Side-chain edits in a minibinder against ribonuclease P protein component 1

The target was ribonuclease P protein component 1 from Stygiolobus.

Target sequence: MVDLIGAKVTILSYPDSSLLSKTGVIIDETYKTLVVGFDKRKVRLLKENGIYAINFKGRFFVVSGIKLVGKPEKRWM

Starting minibinder sequence: MNSREIRALAIVLKAADELSGISTEEGYFDVLKQYFKHMGIPMSDDDIRTIARDFAKNGPNLSEEQQIKRYKKLVKLLEQ

The predicted pose of the binder on its target:
């Protein structure tokens, strides 16, 4: 299992500017999307549209969402 | 750098500090190098290290708005 569920994510770039600089928790992941929980709302993001700071399993990294596209079980971290 | 990019710069450094416990110049340097690469912003390693060193020394004690103001000024100087 290599999915990002449970990771904290900060949105550094995204076309919808209202999401910028917000930090949430990844609650679900599909081939092309991340579902991120913020306080009282859930937002589905298209992975390829953004740049993210991710804190997961003791690691912190910045990544273009294009690199996150694909099946979670086939992605290396 | 535009104002949205400087805000994101401050936010990524704050996230590295608060979410992951990164507290060293070298740690901030690595984070910033990834940031500038993925945002497509050209910035030399020397300039990135200058920002990282400044944040390690001064940044964690500043409010978000103070961080944005400080790094707007610092980045402007580095871009000259």
């Amino acid at each position: 299992m290599v999915d990002l569920i449970g990771a904290k994510v900060t949105i550094l770039s995204y076309p919808d500017s209202s999401l910028l600089s917000k930090t949430g928790v990844i609650i679900d992941e599909t081939y092309k999307t991340l579902v991120v929980g913020f306080d009282k709302r859930k937002v589905r993001l298209l992975k390829e549209n953004g740049i993210y700071a991710i804190n997961f399993k003791g690691r912190f990294f910045v990544v273009s969402g294009i690199k996150l596209v694909g099946k979670p079980e086939k992605r290396w971290m | 750098m535009n104002s949205r990019e400087i805000r994101a710069l401050a936010i990524v450094l704050k996230a590295a500090d608060e979410l992951s416990g990164i507290s060293t110049e070298e740690g901030y340097f690595d984070v910033l190098k990834q940031y500038f690469k993925h945002m497509g912003i050209p910035m030399s390693d020397d300039d990135i290290r200058t920002i990282a060193r400044d944040f390690a020394k001064n940044g964690p004690n500043l409010s978000e708005e103070q961080q944005i103001k400080r790094y707007k000024k610092l980045v402007k100087l580095l871009e000259q």

All the structures and outcomes that follow were predicted by computation, and none was measured in an experiment.

1. We begin with L19M+M39Y, made on the starting design as the first parent. In the binder's first helix, Leu19 lay against the target's Asn55 and formed a backbone hydrogen bond with it, while Met39, in the second helix, touched the target's Ser13 and Ile51. The variant came out far behind in the prediction. It could not be placed reliably on the target, so there were no new contacts to read. A rigid tyrosine may have fitted poorly where a flexible methionine had been, but either edit could have been responsible.

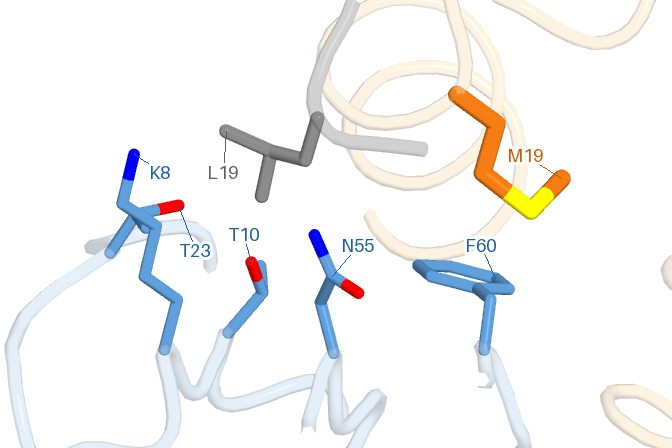
L19M near target Lys8, Thr23 and Asn55, with the variant laid onto the parent's pose, the old side chain in gray, the new one in orange and target residues in blue. Only one of the repeated predictions is pictured each time, with dashes for its possible hydrogen bonds; the text goes by what most predictions agree on, which may be fewer bonds.

2. The next step, A8V+I11M, changed the first helix, where Ala8 only grazed the target's Leu12 and Ile11 rested on the target's Ser21. By the score this pair was inferior to the parent, and its binding geometry was uncertain. Valine branches close to the backbone and suits a helix less well than alanine, which offered one possible reason, although its effect could not be separated from that of the methionine.

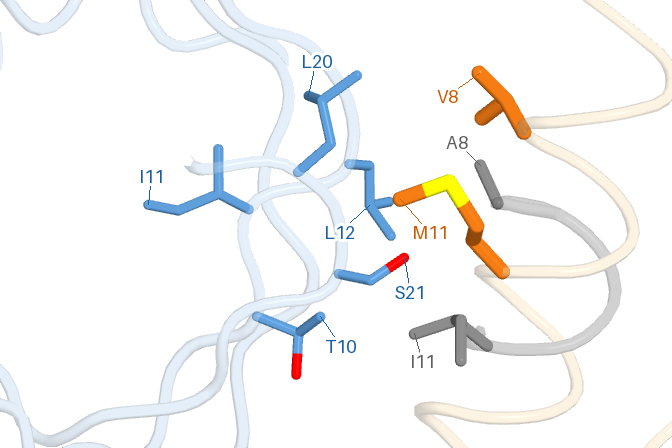
A8V+I11M beside target Leu12, Leu20 and Ser21.

3. R4M+S20T went to opposite ends of the same helix. Arg4 had been in faint contact with the target's Leu20, and Ser20 sat against the ring of the target's Phe60. The result was far inferior by the score, with no dependable model of the complex. Threonine's extra methyl group might have crowded the ring, or the loss of arginine's charge and hydrogen-bond donors might have mattered.

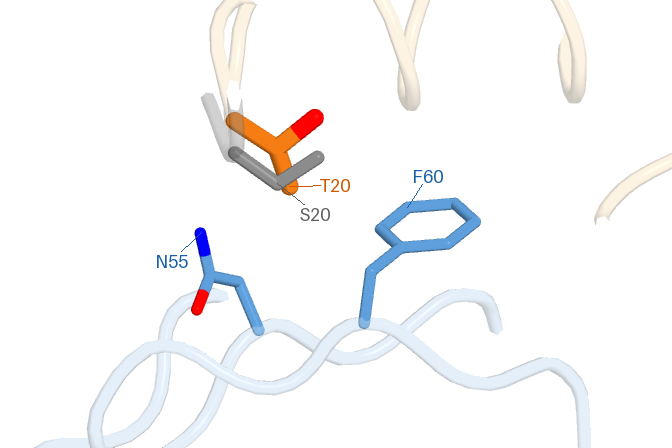
S20T with target Asn55 and Phe60.

4. H38N+M39F altered neighbors in the second helix. His38 hydrogen-bonded to the target backbone at Val62 and Ser64 and lay along Val62 and Val63, while the binder's Met39 met the target's Ser13 and Ile51. The prediction put this variant far behind and gave it no trustworthy placement. Asparagine may have been too short to reach the strand as histidine did. As in the first step, an aromatic ring at position 39 was also a suspect, again without being tested alone.

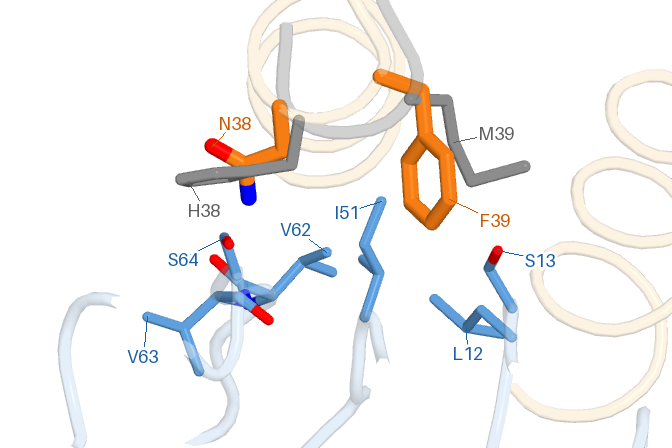
H38N+M39F overlaid on the parent's pose, among target Ser13, Ile51, Val62, Val63 and Ser64.

5. In S20N+V31L, both of the original residues touched the target's Phe60, Ser20 from the first helix and Val31 from the second. This design was inferior by a wide margin in the score, so the starting sequence remained the parent. No reliable arrangement of the two proteins emerged. Both edits added bulk around the same aromatic ring, which suggested that there was little room to spare at one or both positions.

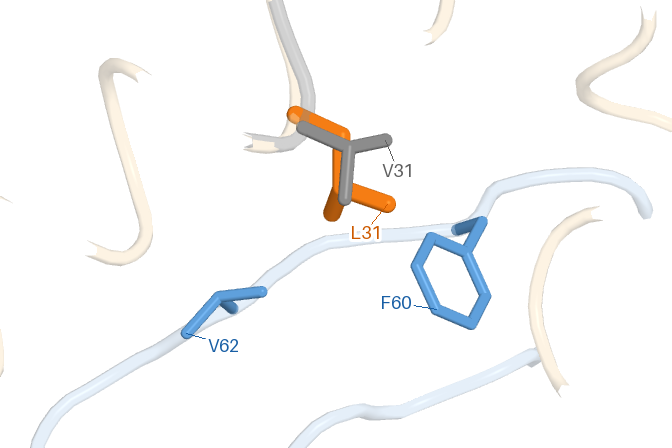
V31L superimposed on the parent's pose, next to target Phe60 and Val62.

6. Then came H38E+E64L. His38 was the residue bonded to the backbone of the target's Val62 and Ser64, whereas the binder's Glu64, in the fourth helix, had no lasting contact with the target. The variant came out ahead in the prediction, and both edits were carried forward. Glu38 still lay on the target's Val62 and Val63 and kept the bond to the Ser64 backbone; it gave up the bond to Val62 but formed a salt bridge with the target's Lys67. Since the binder's Leu64 made no steady contact either, that pairing of opposite charges was the likelier explanation, though no variant isolated it.

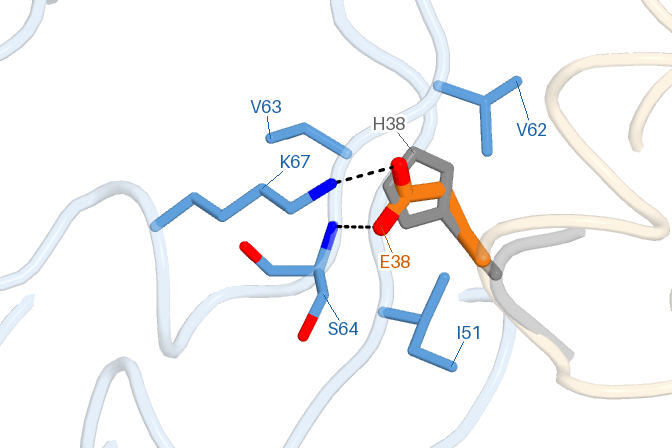
H38E with target Val62, Val63, Ser64 and Lys67.

7. On this new parent, I11Q+M39V replaced the isoleucine that touched the target's Ser21 and the methionine that reached its Ser13 and Ile51. The pair proved inferior by the score. Gln11 stayed against Ser21 and added a hydrogen bond to it, while Val39 reached only Ile51. Elsewhere, the binder's Leu19 picked up the target's Lys8 and Thr23, and Gln34 picked up the target's Phe61, but the binder's Val12 lost the target's Phe60. The short, branched valine may have filled its site less well than methionine. Whatever the cause, a new hydrogen bond did not guarantee a better design.

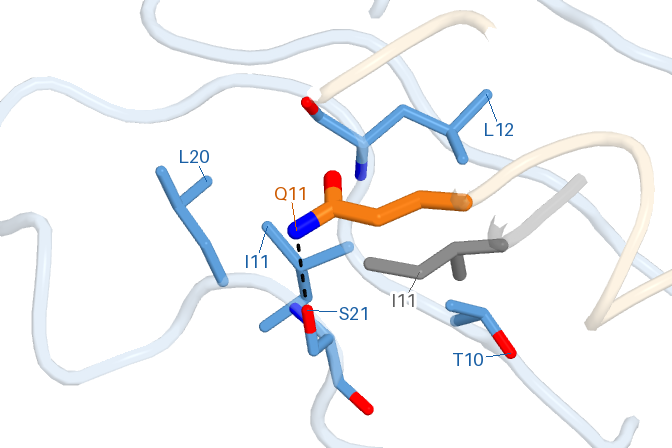
I11Q near target Leu12, Leu20 and Ser21.

8. S20G was a single edit, removing the serine side chain that lay against the target's Phe60. It was superior by the score and became part of the parent. Gly20 only brushed the target's Asn55 and Phe60, and the binder's Val12 lost its contact with Phe60, so the contacts alone did not explain the gain. Glycine can adopt backbone angles that are awkward for other residues, and it may have eased the turn out of the first helix or relieved crowding beside the ring.

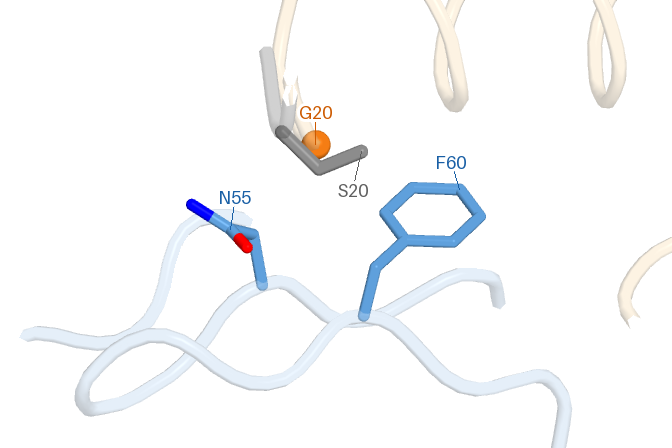
S20G beside target Asn55 and Phe60.

9. V12F+Q34V involved both interface helices. Val12 rested on the target's Leu12, and Gln34 lay against the target's Val62 while hydrogen-bonding to its backbone. In the prediction the variant fell far behind the parent. Phe12 spread across the target's Leu12, Phe60 and Val62, but Val34 lost the hydrogen bond and scarcely reached Val62. The binder's Ile11, Ala15 and Leu19 gained contacts, while its Ile22 and Val31 came off the target's Phe60 and its Met39 came off Ser13. The large ring may have displaced other binder residues, and a valine side chain had no way to bond to the target's backbone.

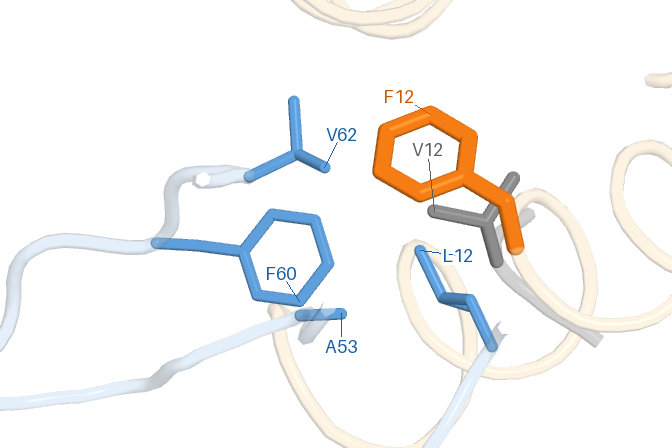
V12F among target Leu12, Ala53, Phe60 and Val62.

10. With A16S+Y35R, the residues replaced were Ala16, which sat on the target's Phe60, and Tyr35, which sat on the target's Leu12. The score made this variant far inferior, and its position on the target was left unresolved. Both edits brought more polar groups to hydrophobic side chains. Burying a hydroxyl, and especially a charge, without a partner is costly, which was a plausible reason for the decline.

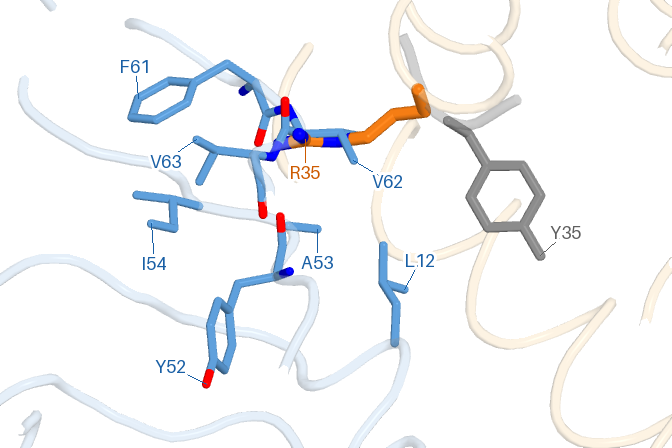
Y35R laid onto the parent's pose, near target Leu12, Ala53 and Val62.

11. D17T+D46E changed aspartates in the first and third helices, neither of which had a persistent contact with the target. The variant came out about level in the prediction, and the parent was kept. Thr17 and Glu46 likewise found no steady partner, although the binder's Leu19 gained a contact with the target's Phe60. These positions probably tolerated the edits because they contributed little to the interface.

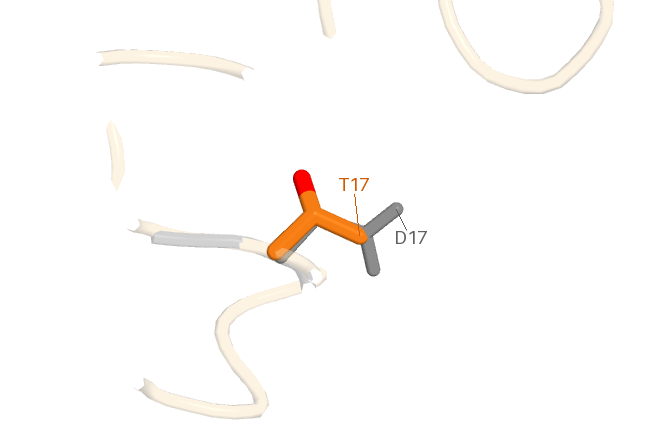
D17T on the binder, with no target residue near enough to draw.

12. A8R+E38D lengthened one side chain and shortened another. Ala8 had lightly touched the target's Leu12; Glu38 had run along the target's Val62, Val63 and Ser64, bonding to the Ser64 backbone and pairing with Lys67. This combination was far inferior by the score. Arg8 reached the target's Leu12, Ser13 and Ile51 and hydrogen-bonded to Ser13, but Asp38 retained only the salt bridge. The binder's Ile11 and Leu19 gained contacts, whereas its Gln34 lost both its packing and its hydrogen bond at Val62, and its Ile22 left the target's Phe60. Charge alone was apparently not enough: aspartate may have been too short to hold the strand, or the bulky arginine may have shifted the binder away from it.

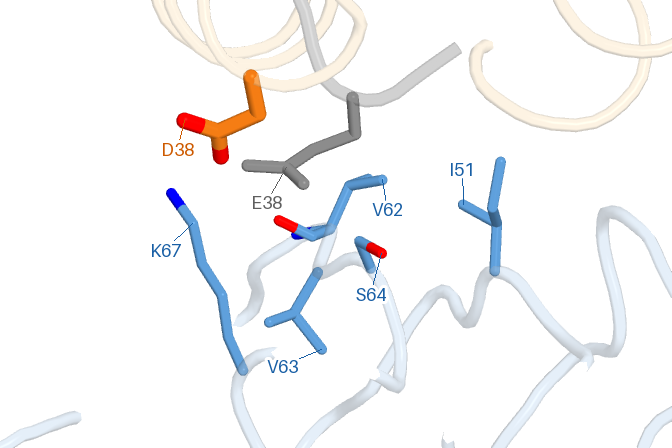
E38D alongside target Val62, Val63, Ser64 and Lys67.

13. Q67L replaced a glutamine in the binder's fourth helix that made no regular contact with the target. By the score it was essentially tied with the parent, and it was not carried forward. Leu67 also stayed out of the interface. The binder's Ile11 gained the target's Leu12, its Gln34 gained Phe61 and its Met39 lost Ser13, which suggested that such contacts could come and go with little consequence.

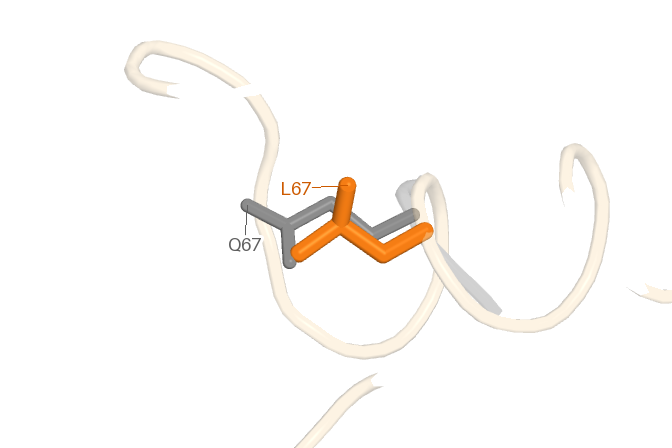
Q67L on the binder, with no target residue within drawing range.

14. A16M+G20E returned to the end of the first helix, where Ala16 lay on the target's Phe60 and Gly20 skimmed the target's Asn55 and Phe60. The variant came out a long way behind in the prediction, without a credible bound arrangement. Two very small residues had become long ones, one of them charged, so crowding at Phe60 was a reasonable inference. It agreed with the earlier variants that enlarged position 16 or 20, though each of those also carried a second edit.

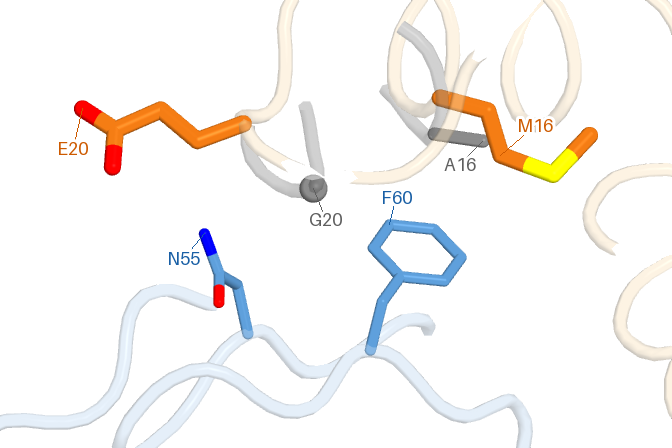
A16M+G20E next to target Asn55 and Phe60.

15. A8Y+G20S put a ring in place of the alanine that just reached the target's Leu12, and restored serine in place of the glycine beside the target's Asn55 and Phe60. It was greatly inferior by the score, and the complex could not be modelled with confidence. Serine had already ranked below glycine in a direct comparison, so it probably accounted for part of the loss. Tyrosine may have added to it, since the variants with valine or arginine at position 8 had also fallen behind.

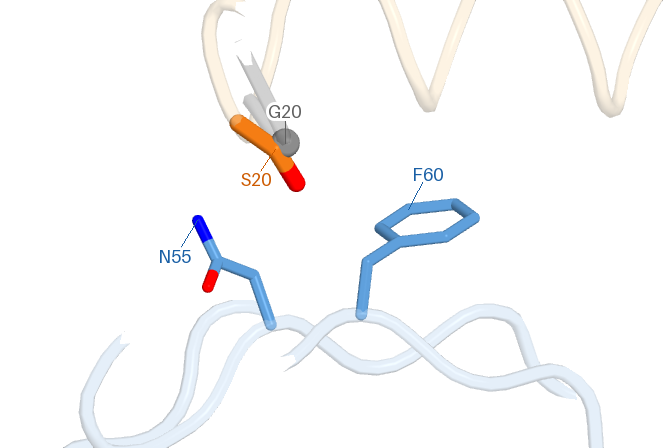
G20S near target Asn55 and Phe60.

16. I11T+Y35F added a hydroxyl at one site and removed one at another. Ile11 had rested on the target's Ser21, and Tyr35 on the target's Leu12. This variant came out far ahead in the prediction, and both edits were kept. Thr11 touched the target's Leu12 and Ser21 and hydrogen-bonded to Ser21, Phe35 stayed on Leu12, and the binder's Ala15 gained the target's Thr10. Glutamine at position 11 had also bonded to Ser21, in a variant that fell behind, so any benefit from threonine may have depended on its compact shape as well. Phenylalanine may have preserved the ring's packing while avoiding burial of a hydroxyl. The credit could not be divided between them.

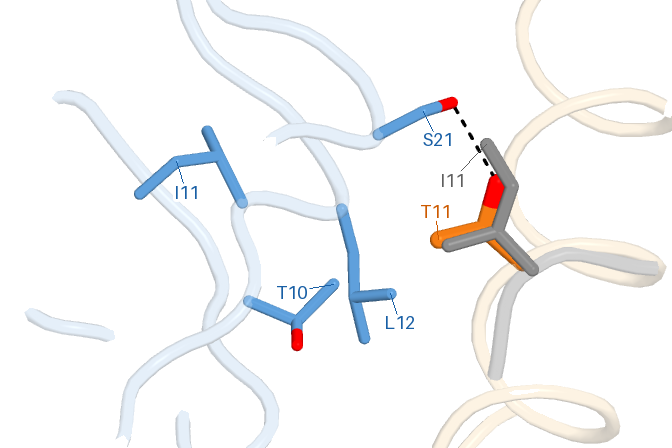
I11T with target Thr10, Leu12 and Ser21.

The best design overall carried I11T+S20G+Y35F+H38E+E64L and was far superior to the start by the score. Its interface was predicted with confidence, although whether it really binds remained unknown.

Final sequence: MNSREIRALATVLKAADELGGISTEEGYFDVLKQFFKEMGIPMSDDDIRTIARDFAKNGPNLSLEQQIKRYKKLVKLLEQ

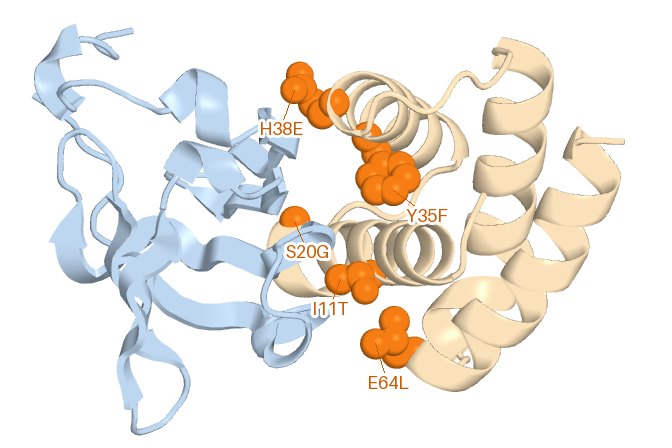
The whole final complex, with the target in pale blue, the binder in pale orange and the side chains that differ from the start as orange spheres.

So what did this target want from a binder? The predictions favored a close hydrophobic fit around the target's Phe60 and Leu12. The binder's Ala15, Ala16, Ile22 and Val31 surrounded the former, with glycine preferred nearby at position 20, and its Ala8, Val12 and Phe35 covered the latter. Its Met39 lay on the target's Ile51, and its Leu19 lay on the target's Lys8 and Thr23 with a backbone hydrogen bond to Asn55.

Around that core, the predictions favored polar side chains with suitable reach: a compact threonine at binder position 11 for the target's Ser21, glutamine at 34 for the Val62 backbone, and glutamate at 38 for both the Ser64 backbone and Lys67. The binder's Arg4 added a hydrogen bond to the backbone of the target's Tyr14.

The things to avoid were inferred mostly from paired edits. The predictions disfavored variants with extra bulk at binder positions 8, 12, 16, 20 or 31, a charge at 35, shorter side chains at 34 or 38, or an aromatic ring or valine in place of Met39. Additional contacts did not rescue variants that loosened the hold on the target's Phe60 and the strand around its Val62.